Editing a nanobody against a Prevotellaceae DUF3828 protein

The target is a DUF3828 domain-containing protein from Prevotellaceae.

Target sequence: MNKMKIYLIVCFFYVSLLPIQAQDSNAEFFFKKVLTCNTRIWESKTSPDSINKQLIDLYQKTCTKRLFGKLVNELKQNGLDHDLITSDYGFDKHSLKTINVSKYSFNIYRVSYQVFMPDINGKQKKYDVVLYYEIKMVNKNFKINGISVLLENGTICRIV

Starting nanobody, numbered sequentially rather than by an antibody scheme: QVQLVESGGGLVQPRGSLRLSCAASGFTRRIFLMSWYRQAPGKEREMVSTIDISDGATNYSDSVKGRFTISRDNAKNTVYLHMNSLKPEDTAVYYCNAALPRGNPWGQGTQVTVSS

Predicted starting complex, target first:
Amino acid sequence: MNKMKIYLIVCFFYVSLLPIQAQDSNAEFFFKKVLTCNTRIWESKTSPDSINKQLIDLYQKTCTKRLFGKLVNELKQNGLDHDLITSDYGFDKHSLKTINVSKYSFNIYRVSYQVFMPDINGKQKKYDVVLYYEIKMVNKNFKINGISVLLENGTICRIV
Amino acid sequence: QVQLVESGGGLVQPRGSLRLSCAASGFTRRIFLMSWYRQAPGKEREMVSTIDISDGATNYSDSVKGRFTISRDNAKNTVYLHMNSLKPEDTAVYYCNAALPRGNPWGQGTQVTVSS
């Protein structure tokens, strides 16, 4: 019997006054690298313990100390149940070709891309994914401090 | 975890109408498809209708085409099953199911009984 913990049930609505289409090549490089690396770890065919260690290493390098602590606690409590970095969508080669990274507000980046999922007939269909990453700069390095997802109802829901 | 809560079941007379609701909660994941299934006593659970949350495309089993309509309200994270021209054969527990990137959670079900 799996017990689910309620981590963070926080949703908020945004009306942004800042341009959401602004390009930032440094942010784009960071997100492409993080998302690609994260997905490779999740898809690896090594032991669960090895996957955990690799995820912890990734989180340590790419997240603030605050978020790192939350993500490690999630792994301890629930194991490899949720890929919180991508809200379980993953990030494939098509995602890499379709990614768009723009600054949403002061410290929030909007990252969009496409994934393939089965449609109502079982045929592969492209679906849009929109994630919002709160970023803090630490010694000129991007660090993720929070993750939110755009739901179909138009709300932005904080994951961590 | 996404949780699904069905409501709107009950006792109805033949040729009557009923609207079922399935509300989704649990804010960490995107739902791609939502479906209604039903299970009559002694029978296997069968698909009734499915809707694609993103574009509104629908699918129906042959037994309900023309009588049932699935719809969505994405603002409320809710899908509906509008059931018309109900028959005693529609008597079943109706279950909501969601397709997520990882997992296919089920609701607890709501009883629909069409009197004979």

Every structure and binding outcome here is a computational prediction, not a measurement.

1. What do F27K and T28Y do in CDR1? The binder's Phe27 only grazes target Leu151 and Cys157, while the Thr28 backbone hydrogen-bonds to target Ser87. The variant is predicted to bind more tightly and becomes the parent sequence, the base for further edits. Lys27 finds no lasting partner, and Tyr28 brushes target Ser87, Leu151 and Ile159. Elsewhere, binder Phe32 gains target Val115, while binder Arg102 leaves target Asp88. These contacts do not clearly explain the gain.

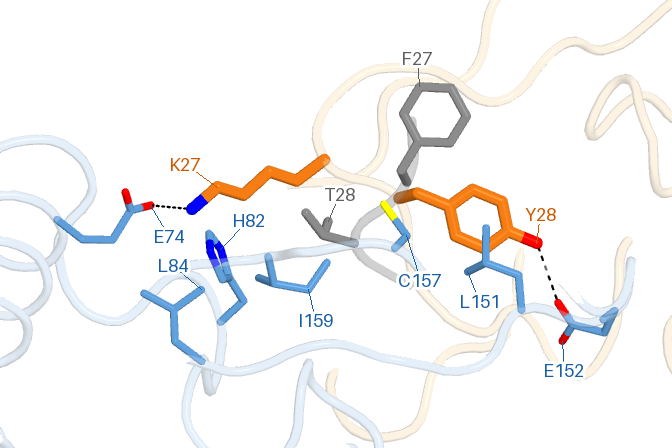
F27K and T28Y, with old side chains in gray and new ones in orange, near target Glu74, Leu151, Cys157 and Ile159 in blue. These views use one predicted model apiece and draw its polar contacts as dashes; the text goes by what most predictions agree on, which may be fewer bonds.

2. How does R102I in CDR3 fare? Arg102 lies against target Trp42 and forms a salt bridge with target Asp83. Predicted binding is weaker, so the edit is dropped. Ile102 rests against target Asp88 instead. Arginine probably suits this spot because it can both cover an aromatic ring and pair with an acid, whereas isoleucine is short and uncharged.

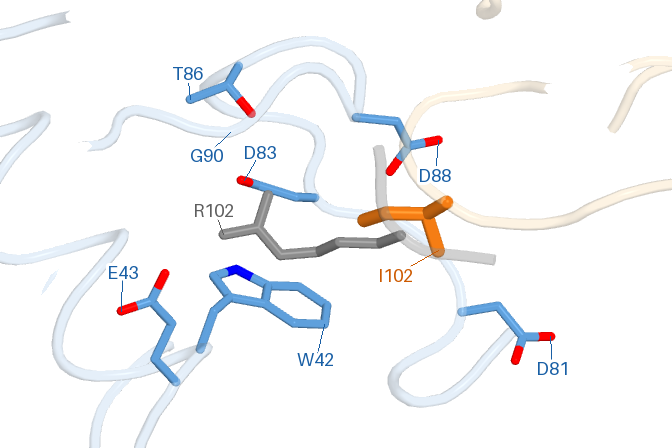
R102I beside target Trp42, Asp83 and Asp88.

3. What happens with D55E in CDR2 and P101I in CDR3? Asp55 pairs with target Lys125, and Pro101 sits against target Asp88 and Tyr89. The variant scores about level with the parent sequence, which stays. Glu55 keeps the salt bridge, and Ile101 touches target Asp88, Gly90 and Met117. Conserving the charge while trading one patch of packing for another may be an even exchange.

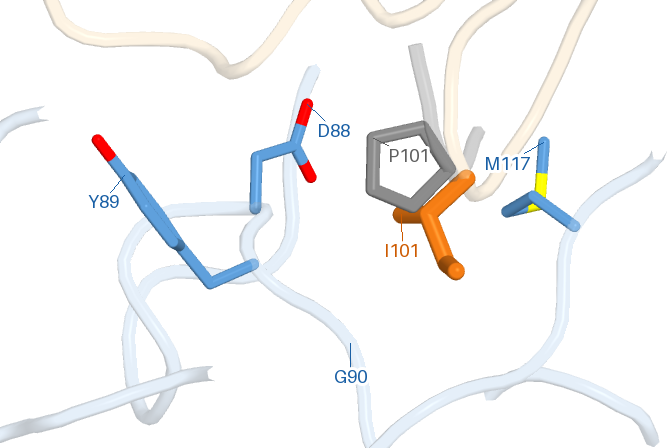
P101I with target Asp88, Tyr89, Gly90 and Met117.

4. What about P101F? This edit replaces the same proline beside target Asp88 and Tyr89. Predicted binding is much stronger, and the variant becomes the parent sequence. Phe101 packs against target Gly90, Val115 and Met117, and binder Leu33 regains a contact with target Ile120. The flat ring probably covers the nonpolar valine and methionine well, with glycine leaving it room to approach.

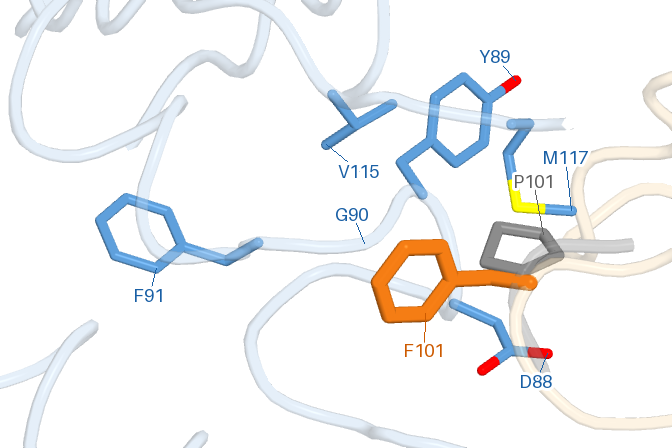
P101F among target Tyr89, Gly90, Val115 and Met117.

5. What comes of combining R30N, F32L and I51G? Arg30 touches target Tyr89, hydrogen-bonds to the target's Asp128 backbone and pairs with its Glu152. Phe32 lies against target Val115, Met117 and Tyr127, while Ile51 in CDR2 skims target Ile120. The variant scores far below the parent sequence and is dropped. No reliable binding position emerges, so there are no new contacts to read. Shortening two well-connected CDR1 side chains is a plausible cause, though Gly51 could also loosen the nanobody's fold.

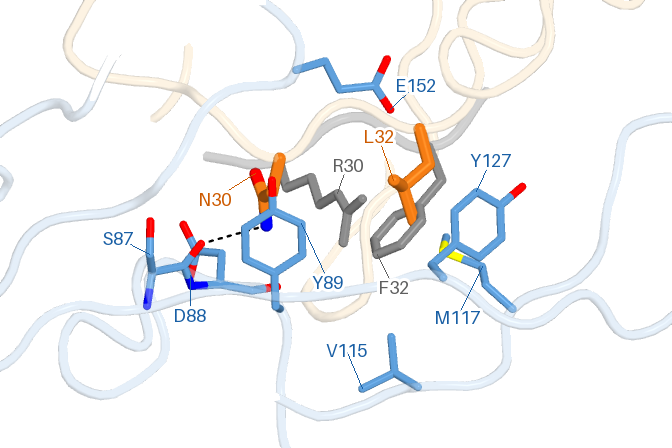
R30N and F32L with target Tyr89, Met117, Tyr127 and Glu152.

6. How do L33G, F101R and R102H act together? Leu33 contacts target Asp119 and Ile120, Phe101 covers the patch around target Val115, and Arg102 meets target Trp42 and Asp83. The variant is predicted to bind much more weakly and is set aside. Gly33 hardly reaches the target. Arg101 hydrogen-bonds to the target's Tyr89 backbone but misses Val115, and His102 keeps Trp42 without the salt bridge. The lost packing and charge pairing probably outweigh the new polar contacts.

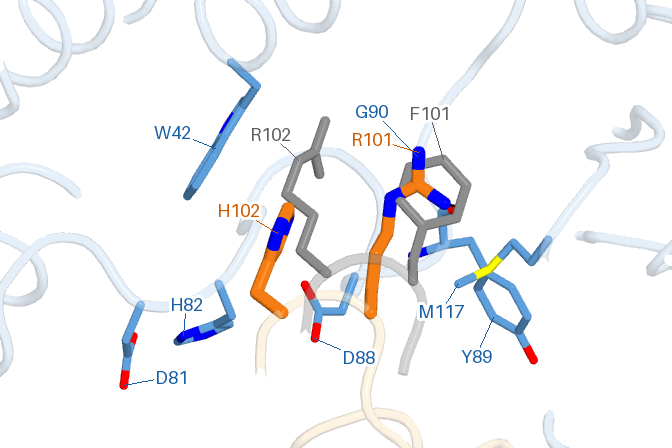
F101R and R102H near target Trp42, Asp88, Tyr89 and Met117.

7. What is the effect of Y28T with F101I? In the current parent sequence, Tyr28 touches target Ile159 and bonds through its backbone to target Ser87, while Phe101 meets target Gly90, Val115 and Met117. The pair is predicted to weaken binding and is not kept. Thr28 contacts target Leu151 and Ile159 without the Ser87 bond, and Ile101 falls short of Val115. Binder Arg102 also loses its salt bridge. The missing ring at 101 may matter, but the edits cannot be separated here.

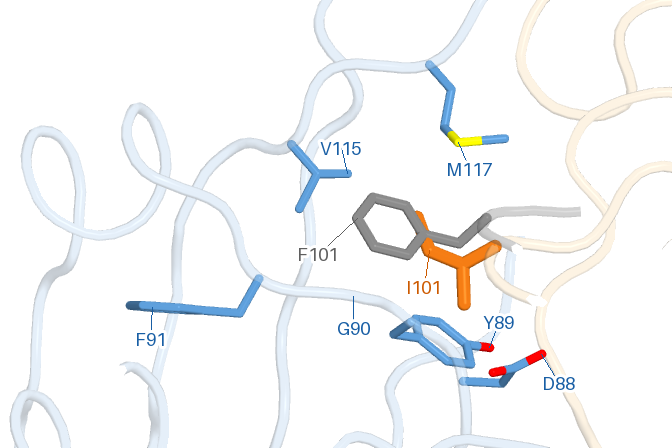
F101I beside target Asp88, Gly90, Val115 and Met117.

8. What does A99K do in CDR3? Ala99 has no consistent contact with the target. The edit is predicted to be harmless but no real help, so the parent sequence stays. Lys99 lies along target Met117 and Pro118, and binder Lys27 pairs with target Glu74. The extra packing may only offset the cost of bringing a charge near nonpolar groups.

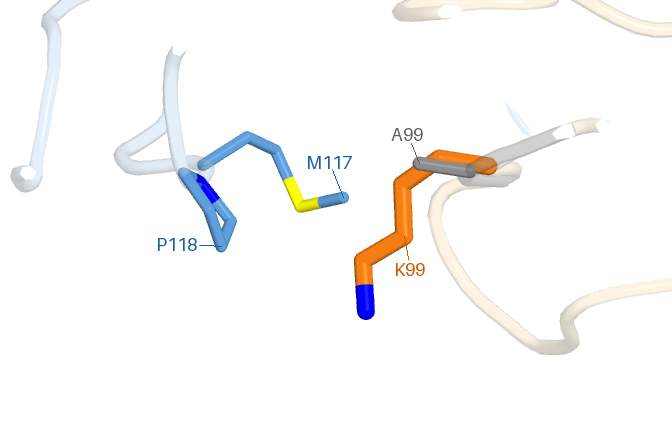
A99K next to target Met117 and Pro118.

9. Where do Y28M and D55W lead? Tyr28 contacts target Ser87 and Ile159, and Asp55 pairs with target Lys125. Predicted binding is weaker, and neither edit is retained. Met28 keeps the old contacts and adds target Leu151. Trp55 leans on target Lys125 and Tyr127, but the salt bridges to that lysine from binder positions 55 and 52 both disappear. Leaving the lysine without its acidic partners is the likeliest cost.

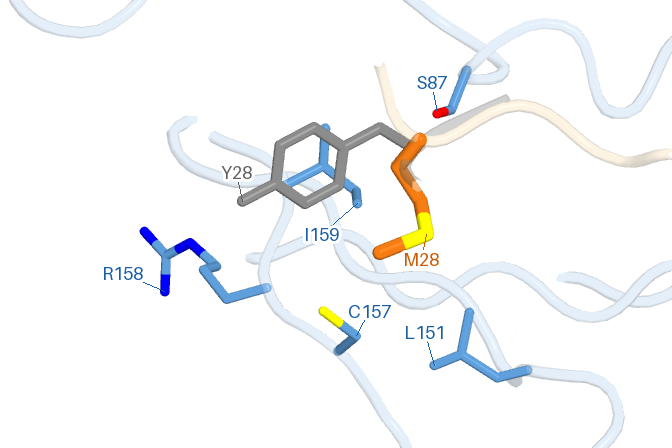
Y28M with target Ser87, Leu151 and Ile159.

10. What if F32Y accompanies A99K? Phe32 rests on target Val115, Met117 and Tyr127, while Ala99 has no regular partner. Predicted binding is essentially unchanged, and the parent sequence stands. Tyr32 preserves the packing and hydrogen-bonds to the target's Tyr89 backbone, and Lys99 again reaches target Met117 and Pro118. Losses elsewhere may cancel these gains, as binder Tyr28 gives up its bond to target Ser87 and binder Leu33 leaves target Ile120.

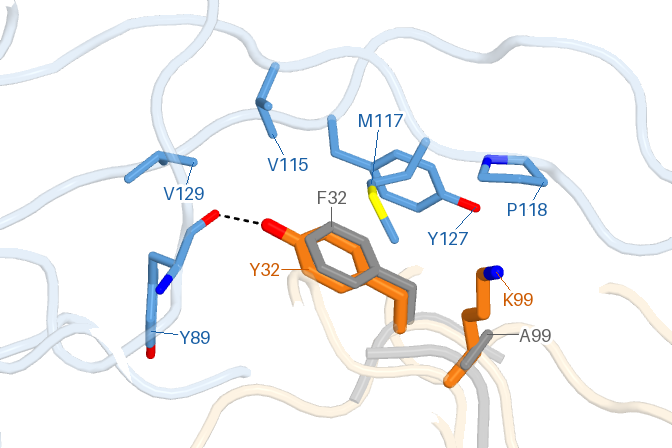
F32Y and A99K among target Tyr89, Val115, Met117, Pro118 and Tyr127.

11. How does the combination of S54K, L100E and R102Y compare? Ser54 touches target Tyr127, Leu100 brushes target Met117, and Arg102 engages target Trp42 and Asp83. The variant scores below the parent sequence and is discarded. Yet Lys54 gains a salt bridge to target Glu152, and Tyr102 hydrogen-bonds to target Thr39 and Asp83 while packing around Trp42. Glu100 stays peripheral. Making CDR3 more negative near an acidic target surface may cost more than these contacts return.

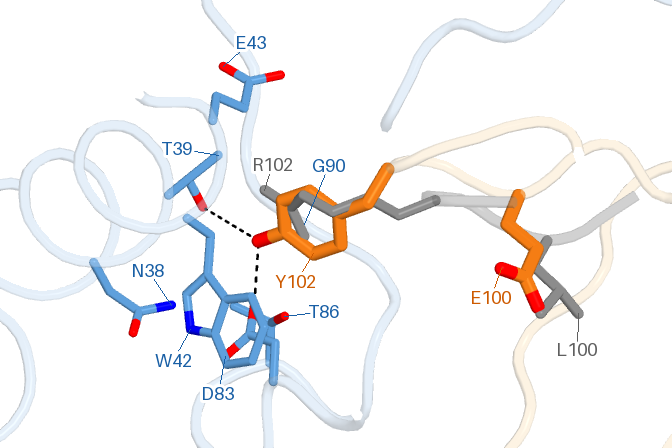
R102Y and L100E with target Thr39, Trp42, Glu43 and Asp83.

12. What follows from R29G, R30F and F32W in CDR1? Arg29 pairs with target Asp81 and Asp88 and touches target His82. Arg30 spans target Tyr89, Asp128 and Glu152, and Phe32 covers target Val115, Met117 and Tyr127. The set is predicted to be very harmful and is dropped. Gly29 makes only glancing contact, Phe30 keeps just Tyr89, and Trp32 retains the old partners. The arginines' lost polar contacts or tryptophan's bulk could be responsible, but no edit is isolated.

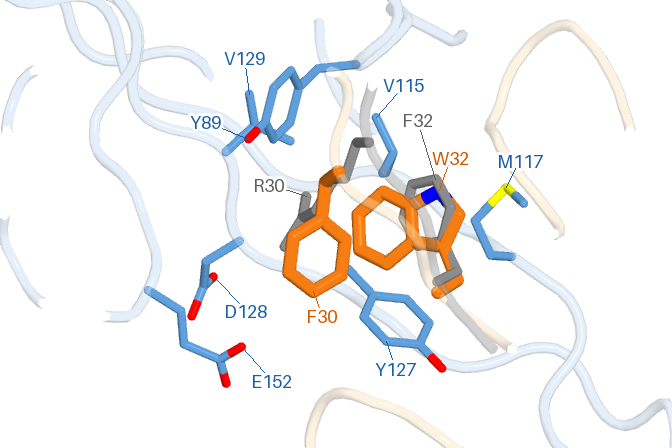
F32W and R30F near target Tyr89, Tyr127, Asp128 and Glu152.

13. What do F32V and F101A do together? Both phenylalanines touch target Val115 and Met117, with Phe32 also meeting target Tyr127 and Phe101 target Gly90. Predicted binding is much weaker, so the parent sequence stays. Val32 still reaches Met117 and Tyr127, but Ala101 touches only target Tyr89, and neither reaches Val115. The smaller side chains probably leave much of this nonpolar patch uncovered.

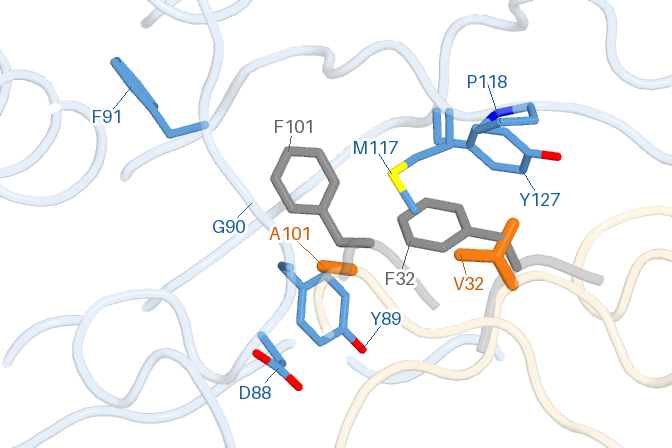
F101A and F32V beside target Tyr89, Gly90, Met117 and Tyr127.

14. How does F32Y fare alone? Phe32 sits against target Val115, Met117 and Tyr127. The variant scores about the same as the parent sequence and is not adopted. Tyr32 again keeps that packing and bonds to the target's Tyr89 backbone. Binder Tyr28 swaps its bond to target Ser87 for one to Tyr89, and binder Leu33 loses target Ile120. The site appears to accommodate the hydroxyl without a net reward.

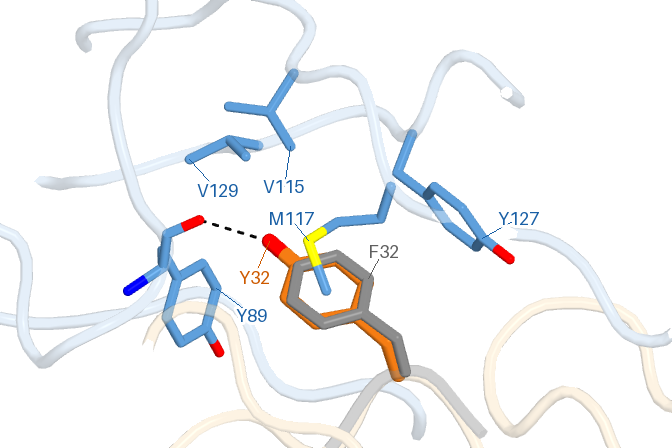
F32Y with target Tyr89, Val115, Met117 and Tyr127.

15. What is the result of R29Y, F32I and R102L? Arg29 contacts target Asp81, His82 and Asp88, Phe32 covers the patch around target Val115, and Arg102 meets target Trp42 and Asp83. The variant is predicted to bind more weakly and is left behind. Tyr29 and Leu102 only skim the surface, and Ile32 loses Val115. The loss of Arg102 may be enough to explain this, as in variant 2, though the other edits could contribute.

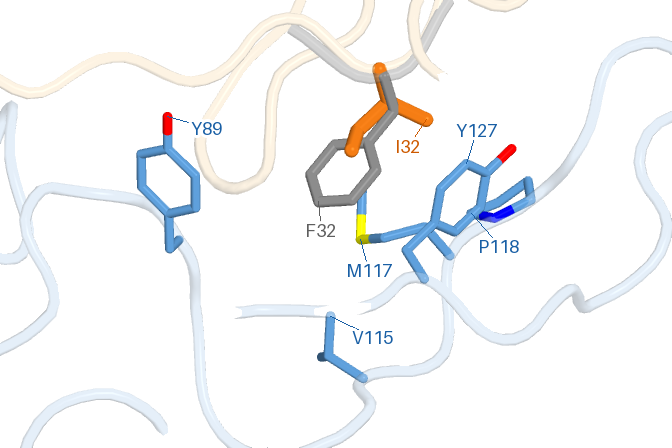
F32I near target Val115, Met117 and Tyr127.

16. What happens when Y28T is paired with F101R? Tyr28 contacts target Ser87 and Ile159, and Phe101 lies on target Gly90, Val115 and Met117. The pair is predicted to be harmful and is not carried forward. Thr28 merely grazes target Cys157. Arg101 pairs with target Asp92 and bonds to the target's Phe116 backbone, but misses Val115, while binder Arg102 loses its salt bridge. Polar contacts may be a poor substitute for the ring, although Y28T clouds the comparison.

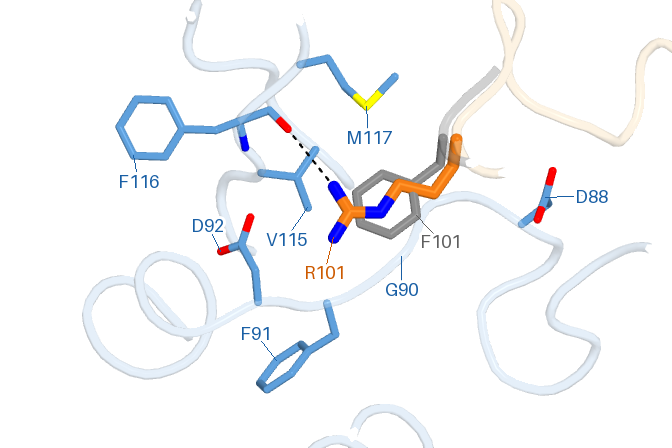
F101R among target Asp92, Val115, Phe116 and Met117.

17. How do Y28I, R29W and F101I combine? Tyr28 meets target Ser87 and Ile159, Arg29 pairs with target Asp81 and Asp88, and Phe101 covers the patch around target Val115. The variant scores far below the parent sequence and is dropped. Ile28 has no stable contact, Trp29 spreads over target Ser87, Asp88, Tyr89 and Ile159, and Ile101 again misses Val115. The bulky tryptophan may displace its neighbor, compounding the poorer packing at 101.

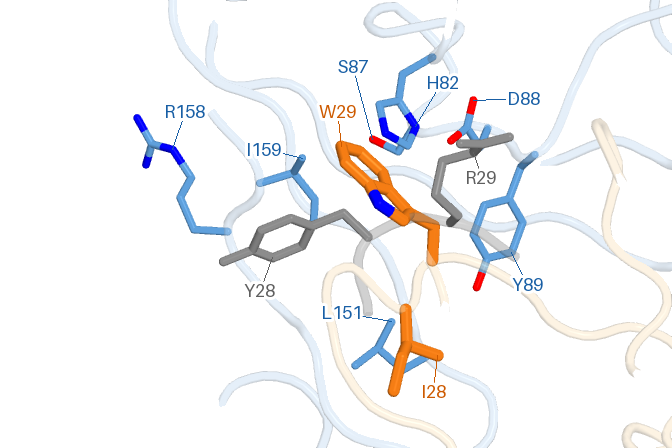
R29W and Y28I with target Ser87, Asp88, Tyr89 and Ile159.

18. What do R29G, F32Y and S54P produce? Arg29 contacts target Asp81, His82 and Asp88, Phe32 lies on target Val115, Met117 and Tyr127, and Ser54 also touches Tyr127. The variant is predicted to bind more tightly and becomes the parent sequence. Gly29 gives up the salt bridges but forms a backbone-to-backbone hydrogen bond with target Ser87. Tyr32 adds its bond to the target's Tyr89 backbone, and Pro54 keeps Tyr127. Glycine may let CDR1 settle closer, and proline may stiffen CDR2. Since F32Y alone is neutral, the gain probably needs at least one of the other edits.

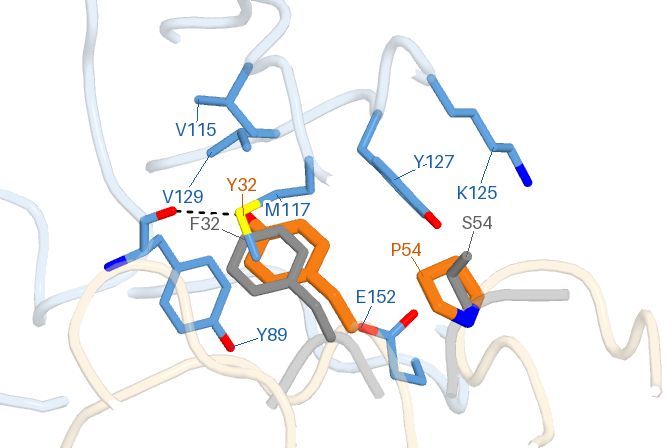
F32Y and S54P beside target Tyr89, Val115, Met117 and Tyr127.

Variant 18 is the best design overall. It carries F27K, T28Y, R29G, F32Y, S54P and P101F, has a confidently modelled interface, and is predicted to bind much more tightly than the starting nanobody.

Final sequence: QVQLVESGGGLVQPRGSLRLSCAASGKYGRIYLMSWYRQAPGKEREMVSTIDIPDGATNYSDSVKGRFTISRDNAKNTVYLHMNSLKPEDTAVYYCNAALFRGNPWGQGTQVTVSS

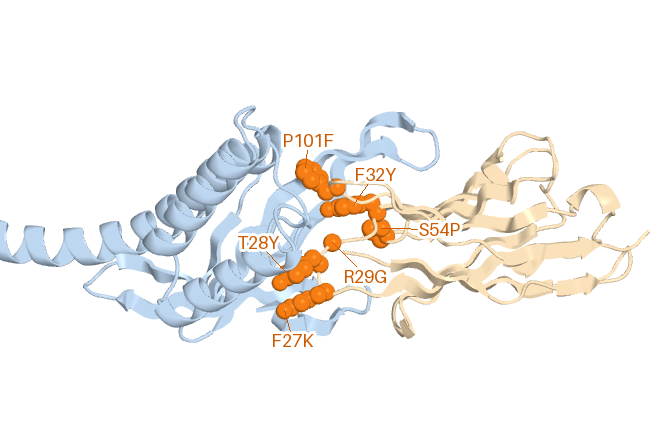
The whole final complex, with the target in pale blue, the binder in pale orange and the side chains that differ from the start as orange spheres.

Against this target, the predictions chiefly favor aromatic rings over the nonpolar patch at target Val115 and Met117. Phenylalanine at binder position 101 has the clearest support, and either phenylalanine or tyrosine suits position 32.

Around that core, they favor matched charges. Binder Arg102 lies on target Trp42 and pairs with target Asp83 or, in the final design, Asp88. Binder Arg30 reaches target Glu152, and acids at binder positions 52 and 55 hold target Lys125, although these positions are never edited alone. In the final model, binder Lys27 pairs with target Glu74, and binder Tyr28 hydrogen-bonds to the same acid while nestling among target His82, Leu84 and Ile159. The binder's Gly29 and Pro54 are favored in combination with Tyr32, so position 29 need not be charged.

The predictions argue against replacing binder Arg102 and, on the evidence of combined edits, against removing the rings at 32 and 101, the arginine at 30 or the acid at 55. Extra contacts alone are a poor guide, since several variants add them with no gain in predicted binding.